Student: The target is cytochrome c6 from Euglena gracilis, a photosynthetic electron carrier. The site of interest spans helices and loops, and the binder is a nanobody.

Target sequence: GGADVFADNCSTCHVNGGNVISAGKVLSKTAIEEYLDGGYTKEAIEYQVRNGKGPMPAWEGVLSEDEIVAVTDYVYTQAGGAWANVS

Starting nanobody: QVQLVESGGGLVQPGGRLRLSCAASGFTGDIFMMQWYRQSPGTERELVAAIIIKYDHPDYGDSVKGRFTISRDNAKTTVYLEMNSLKPEDTATYYCSAIAQSQRYWGRGTQVTVSS

Predicted structure:
């Protein structure tokens, strides 16, 4: 599921919903609303996972369609919940 | 001690070629991703190329797409940047970066100068 996809591919850079590469561009709802085009939506998160941005690699063609959807849903849920206060 | 050591920089004419190498040593676990960045005086550093080591999957900045190729060796400890059709705008210090164990590591850089 999404949690496994995140653990295997994303958590190295986004451990505990943070960002070890770009300070402040963490995966809380508040941060995502501020820095991501389209704000805190599944569509905007999915777009960034597929296409990358700057130091974040594009995952389209690396992860399957099901994996991209699952990790997008996972990030969306965690950003509004467990990661809501990550800074 | 973790180390990233760049080599292969130098002076080259426009249209020329160079191959940069970045040798990684001292890592206790797998390297997730290796990257090349560059920086000219008075500018922010710019991502040039990246490779997700596990998937052997390269990605490139728009300004170098089609001209530069990133690759890794079979031991997954060295990455290369093949630079073709070099332009004066490619003049910069080129830095190797690695992401491993939720940390980012940097090399010391190697200078590339493209001038007629």
């Amino acid at each position: 599921g999404g949690a496994d996809v995140f653990a295997d591919n994303c958590s190295t850079c986004h451990v505990n919903g943070g960002n070890v590469i770009s300070a402040g561009k963490v995966l809380s709802k508040t941060a995502i609303e501020e820095y991501l085009d389209g704000g805190y939506t599944k569509e905007a998160i999915e777009y960034q996972v597929r296409n990358g941005k700057g130091p974040m690699p594009a995952w389209e063609g690396v992860l399957s369609e099901d994996e991209i959807v699952a990790v997008t849903d996972y990030v969306y849920t965690q950003a509004g919940g467990a990661w809501a206060n990550v800074s | 001690q973790v180390q990233l050591v760049e080599s292969g920089g130098g002076l080259v004419q426009p249209g020329g070629r160079l191959r940069l190498s970045c040798a990684a040593s001292g890592f206790t676990g797998d390297i997730f991703m290796m990257q090349w960045y560059r920086q000219s005086p008075g500018t922010e550093r710019e991502l040039v190329a990246a490779i997700i080591i596990k998937y052997d999957h390269p990605d490139y900045g728009d300004s170098v797409k089609g001209r530069f190729t990133i690759s890794r060796d079979n031991a997954k400890t060295t990455v290369y940047l093949e630079m073709n059709s070099l332009k004066p705008e490619d003049t910069a210090t080129y830095y190797c970066s690695a992401i491993a164990q939720s940390q980012r590591y940097w090399g010391r850089g190697t200078q590339v100068t493209v001038s007629s």

Tutor: The site includes the target's helical Asn9, Thr12 and Cys13, with Val15, Ile21, Pro55, Pro57, Ala58, Trp59 and Val62 in loops. Numbering runs sequentially along each chain, without an antibody scheme. All structures and binding effects here are computed predictions, not measurements.

Student: The starting binder has no reliable placement, so its contacts are unknown. Is changing isoleucine 52 to valine and aspartate 59 to serine, in its CDR2 loop, beneficial, detrimental or neutral?

Tutor: Neutral, by prediction. The start remains the current lead.

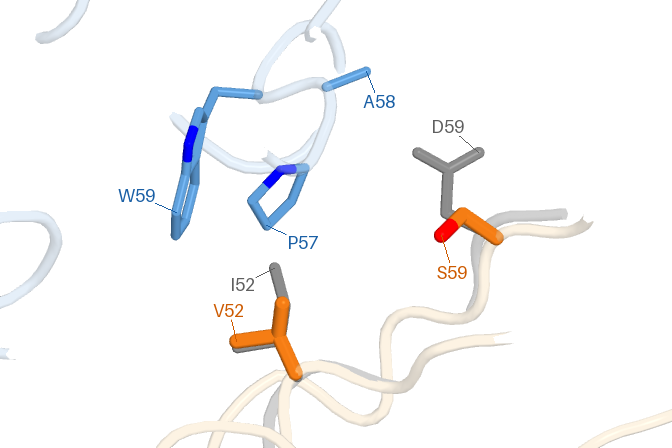
Isoleucine 52 to valine and aspartate 59 to serine, with old side chains gray, new ones orange, and target Pro57, Ala58 and Trp59 blue. Only one of the repeated predictions is pictured each time, with dashes for its possible hydrogen bonds; some don't hold up in repeat predictions, and the text doesn't count them.

Student: True or false: tyrosine 55 to serine with histidine 57 to tryptophan, also in CDR2, weakens binding.

Tutor: True, predicted binding is weaker, with no dependable contacts to explain why.

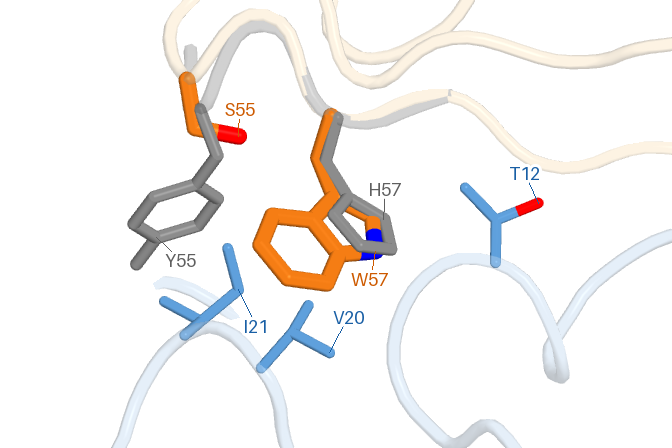
Tyrosine 55 to serine and histidine 57 to tryptophan near target Thr12, Val20 and Ile21, with the old binder overlaid on the new pose.

Student: Does phenylalanine 32 to tryptophan in CDR1, with aspartate 59 to serine, reduce the binder's hold?

Tutor: Yes, the modelled hold is reduced, and placement stays uncertain.

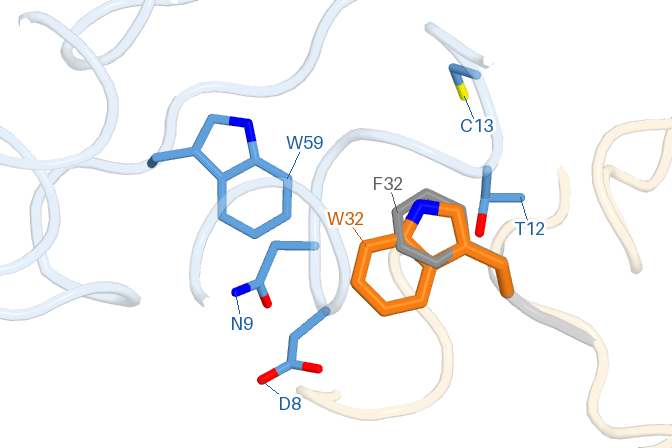
Phenylalanine 32 to tryptophan, with target Asn9, Thr12 and Trp59.

Student: Which label fits phenylalanine 32 to tyrosine plus isoleucine 52 to threonine?

Tutor: Detrimental, in the predictions. This mutant also lacks a settled position.

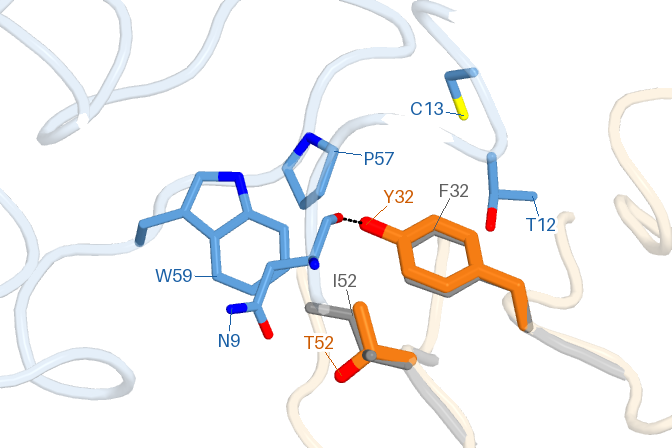
Phenylalanine 32 to tyrosine and isoleucine 52 to threonine, with target Thr12, Pro57 and Trp59.

Student: True or false: phenylalanine 32 to tryptophan with tyrosine 55 to phenylalanine makes a weaker binder.

Tutor: True, as computed. Enlarging binder residue 32 may be unhelpful, but it never changes alone, and no trustworthy contacts support that guess.

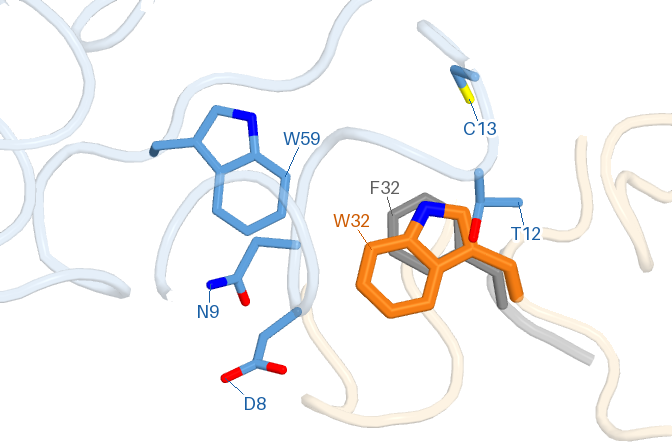
Phenylalanine 32 to tryptophan beside target Asp8, Asn9 and Trp59.

Student: Does tyrosine 55 to lysine, with serine 102 to leucine in CDR3, loosen the hold?

Tutor: Yes, the expected hold is looser, and the geometry is still unresolved.

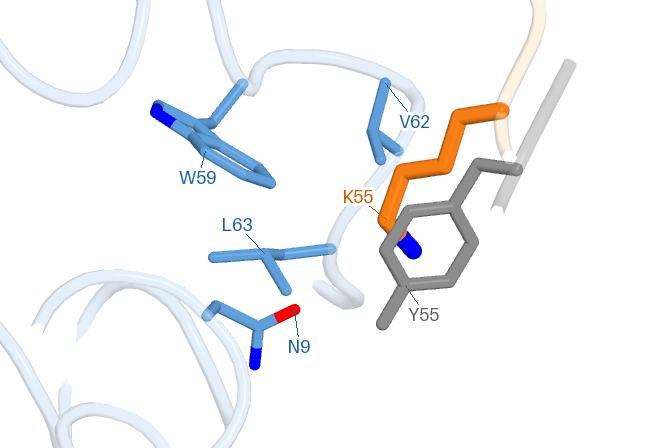
Tyrosine 55 to lysine, with target Asn9, Trp59 and Val62.

Student: How would you label phenylalanine 32 to methionine with methionine 33 to leucine, both in the unplaced starting binder's CDR1?

Tutor: Beneficial, by a large predicted margin, and this mutant becomes the current lead. It has a credible position, with Met32 against target Asn9 and Thr12, and Leu33 against target Pro57. Flexible methionine may adapt to the helix while leucine covers the nonpolar proline ring, though neither swap is isolated.

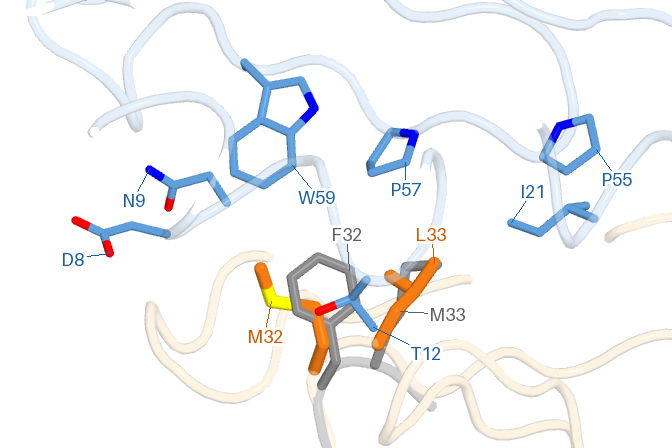
Phenylalanine 32 to methionine and methionine 33 to leucine, with target Asn9, Thr12 and Pro57.

Student: In this lead's CDR3, Ala100 grazes target Thr12, and Ser102 rests on target Val15. True or false: alanine 100 to asparagine with serine 102 to threonine weakens binding.

Tutor: True, it is predicted to be far weaker, and the placement becomes unreliable. Both side chains grow, so crowding is plausible.

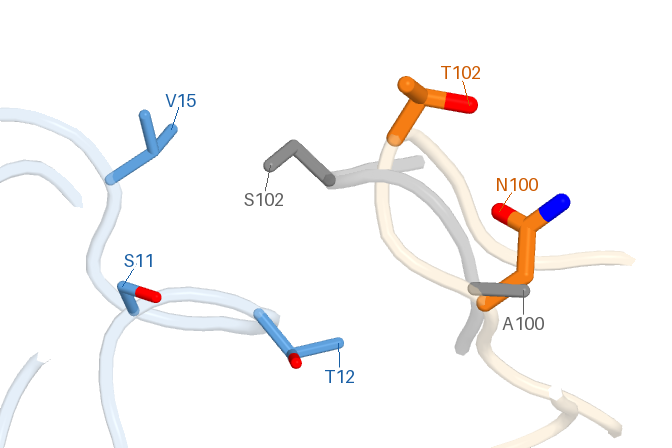
Alanine 100 to asparagine and serine 102 to threonine, with target Ser11, Thr12 and Val15.

Student: Binder Leu33 covers target Pro57, while CDR3's Arg104 just brushes target Ile21. Does leucine 33 to isoleucine with arginine 104 to serine reduce the hold?

Tutor: Yes, the computed hold drops sharply, leaving no clear pose. Isoleucine branches nearer the backbone and may fit the proline poorly, though losing arginine could also matter.

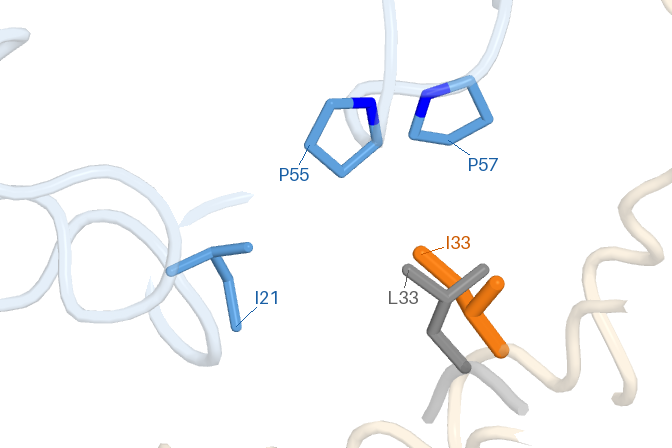
Leucine 33 to isoleucine, with target Ile21, Pro55 and Pro57.

Student: Binder Ile52 lies against target Pro57 and Trp59. What label suits isoleucine 52 to threonine, with arginine 104 to lysine beside target Ile21?

Tutor: Strongly detrimental, as modelled, with no convincing placement. A smaller, polar threonine probably covers those rings less well, but the swaps cannot be separated.

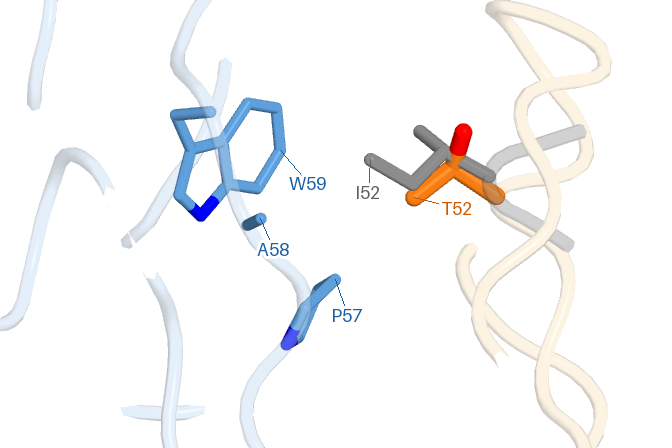
Isoleucine 52 to threonine, with target Pro57, Ala58 and Trp59.

Student: True or false: methionine 32 to phenylalanine, at target Asn9 and Thr12, with isoleucine 52 to leucine, at target Pro57 and Trp59, weakens binding.

Tutor: False; predicted binding barely shifts, so neither swap is kept. Binder Phe32 meets target Thr12 and Trp59, while Leu52 keeps isoleucine's partners and adds target Val62. The pose survives phenylalanine's return, hinting that binder Leu33 matters to the earlier gain, although Leu52 could be compensating.

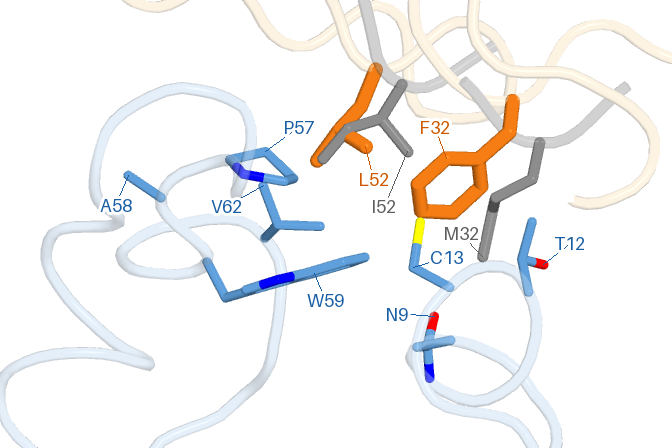
Methionine 32 to phenylalanine and isoleucine 52 to leucine, with target Thr12, Pro57, Trp59 and Val62.

Student: Binder Tyr55 hydrogen-bonds to target Asn9 and nestles against it, Trp59 and Val62. Does tyrosine 55 to valine, with methionine 32 to tyrosine by the target helix, reduce the hold?

Tutor: Yes, greatly, in the predictions, and the pose becomes doubtful. Valine lacks tyrosine's reach and hydroxyl, which may explain it, though binder Tyr32 might also fit badly.

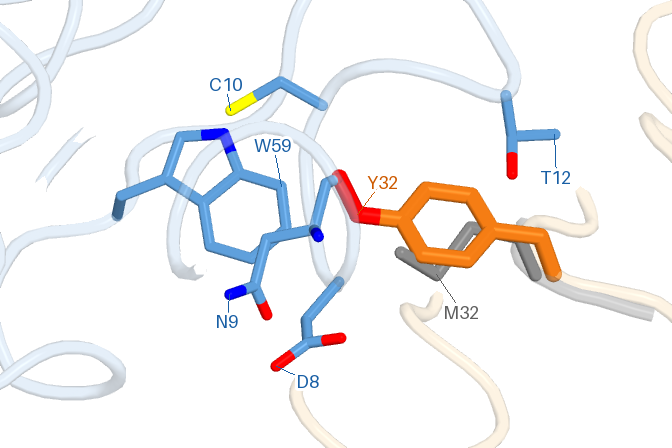
Methionine 32 to tyrosine, with target Asn9, Thr12 and Trp59.

Student: Ile99 in CDR3 touches target Cys13 and Ile21. Choose a label for isoleucine 99 to tryptophan, with tyrosine 55 to arginine at target Asn9.

Tutor: Detrimental, with a large computed loss and no secure placement. Tryptophan may be too bulky, and arginine's charge may sit poorly beside target Trp59 and Val62.

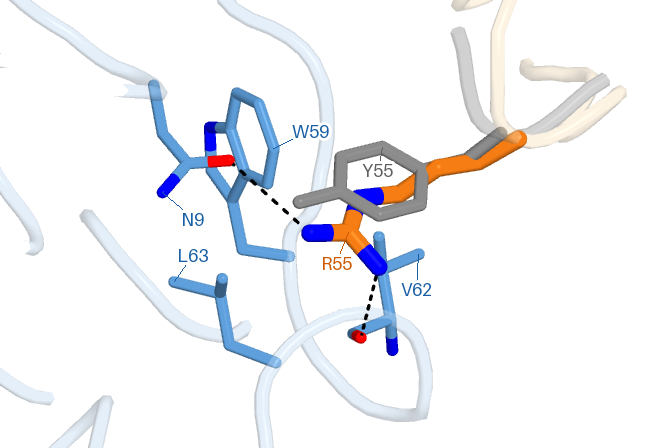
Tyrosine 55 to arginine, with target Asn9, Trp59 and Val62.

Student: Binder His57 touches target Val62. True or false: histidine 57 to tyrosine weakens binding when joined by isoleucine 99 to leucine and serine 102 to asparagine, at those CDR3 contacts.

Tutor: True, it is expected to be weaker. Binder Tyr57 meets target Gly61 and Val62, Leu99 keeps target Cys13 and Ile21, and Asn102 keeps target Val15. These contacts do not explain the decline.

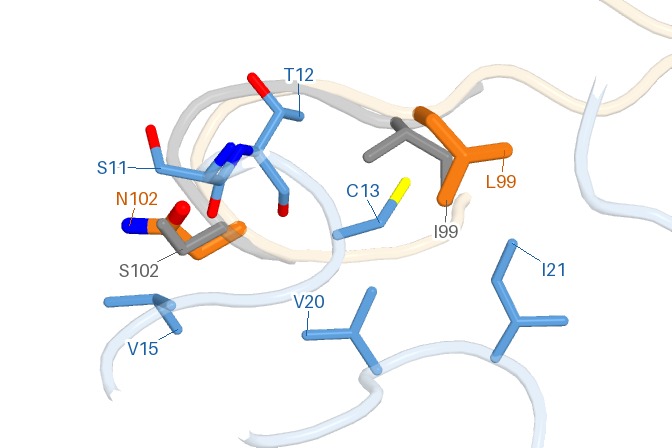
Isoleucine 99 to leucine and serine 102 to asparagine, with target Cys13, Val15 and Ile21.

Student: Take leucine 33 to phenylalanine, tyrosine 55 to asparagine and serine 102 to glycine, where the old residues meet target Pro57, Asn9 and Val15, respectively. Is the hold reduced?

Tutor: Yes, the modelled hold is much poorer, and the position is unclear. Crowding at the proline, lost aromatic packing or a floppier CDR3 could each contribute.

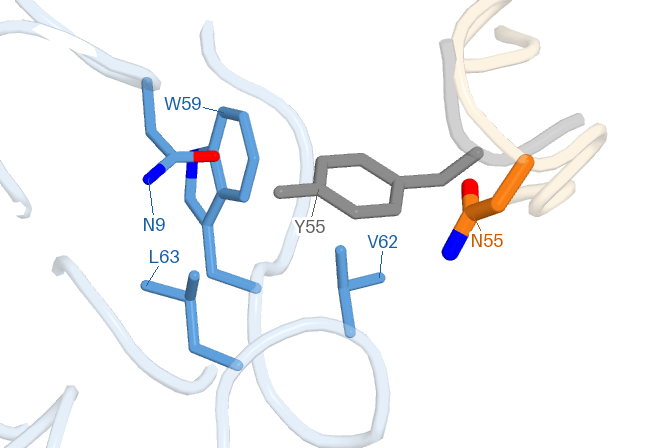
Tyrosine 55 to asparagine, with target Asn9, Trp59 and Val62.

Student: Which label fits histidine 57 to lysine, at target Val62, with isoleucine 99 to valine, at target Cys13 and Ile21?

Tutor: Beneficial, by prediction, making this the current lead. Binder Lys57 keeps target Val62 and hydrogen-bonds to the backbone of target Ala58, while Val99 adds target Thr12 to its partners. Binder Asp59 and Arg104 gain hydrogen bonds to the target backbone at Ala58 and Ile21, respectively. Perhaps the smaller valine and flexible lysine together let both loops settle closer.

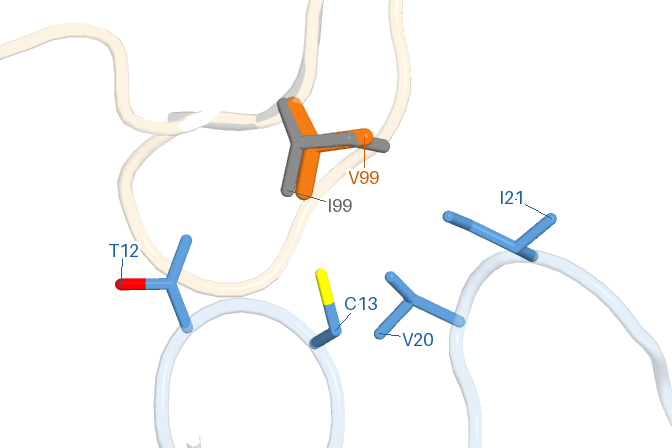
Isoleucine 99 to valine, with target Thr12, Cys13 and Ile21.

Student: Binder Arg104 now both bonds to and leans on target Ile21, Ile52 touches target Pro57 and Trp59, and CDR1's Met34 has no persistent target contact. True or false: methionine 34 to alanine, isoleucine 52 to leucine and arginine 104 to methionine together weaken binding.

Tutor: False, predicted binding is stronger, and all three are kept. Binder Leu52 adds target Val62, Met104 lies against target Ile21 without the hydrogen bond, and Ala34 still makes no lasting contact. The bonds from binder Lys57 and Asp59 to target Ala58 disappear too. Better nonpolar packing may outweigh these losses, but Leu52 also appears in a neutral mutant, so it cannot take sole credit.

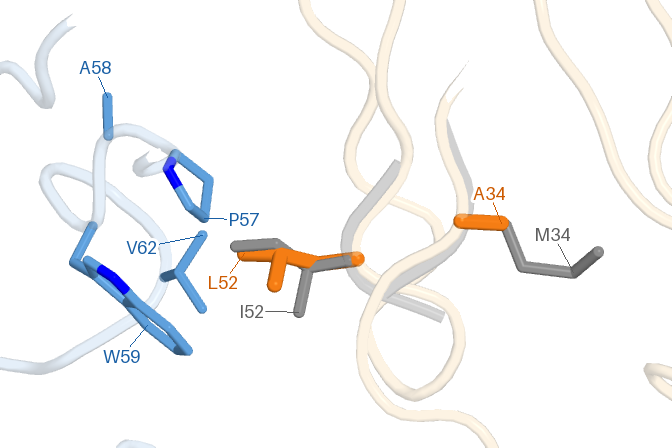
Isoleucine 52 to leucine and methionine 34 to alanine, with target Pro57, Trp59 and Val62.

Student: Which design is best overall?

Tutor: That last mutant, predicted to be far better than the start, with moderate confidence in its interface.

Its sequence is: QVQLVESGGGLVQPGGRLRLSCAASGFTGDIMLAQWYRQSPGTERELVAAILIKYDKPDYGDSVKGRFTISRDNAKTTVYLEMNSLKPEDTATYYCSAVAQSQMYWGRGTQVTVSS

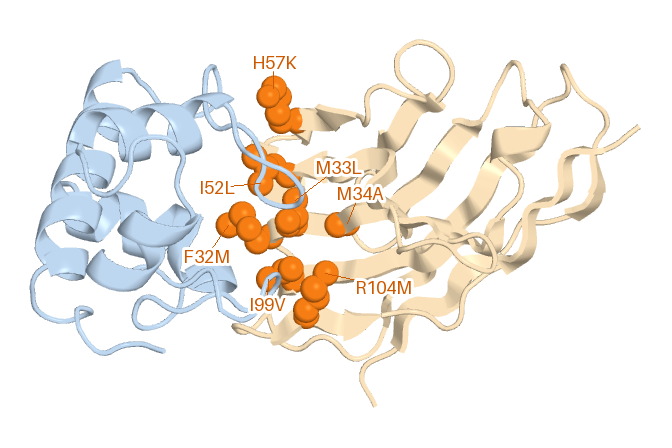
The final complex, with the target pale blue, the binder pale orange, and side chains that differ from the start as orange spheres.

Student: What does this target want from a binder?

Tutor: The predictions favor mostly nonpolar side chains of moderate size. Binder Leu33 and Leu52 cover target Pro57, with Leu52 extending to target Trp59 and Val62. Binder Met32 meets target Asn9 and Thr12, Val99 meets target Thr12, Cys13 and Ile21, and Met104 also covers that isoleucine.

Around these, they favor binder Tyr55, which hydrogen-bonds to target Asn9 and lays its ring against target Trp59 and Val62. A small Ser102 sits by target Val15, a flexible Lys57 by target Val62, and the binder's unchanged Gln35 hydrogen-bonds to the backbone of target Pro55.

On the binder, they disfavor replacing Tyr55, tryptophan or tyrosine at 32, isoleucine or phenylalanine at 33, threonine at 52, and added bulk at 99, 100 or 102. Every mutant combines swaps, so each of these preferences remains an inference.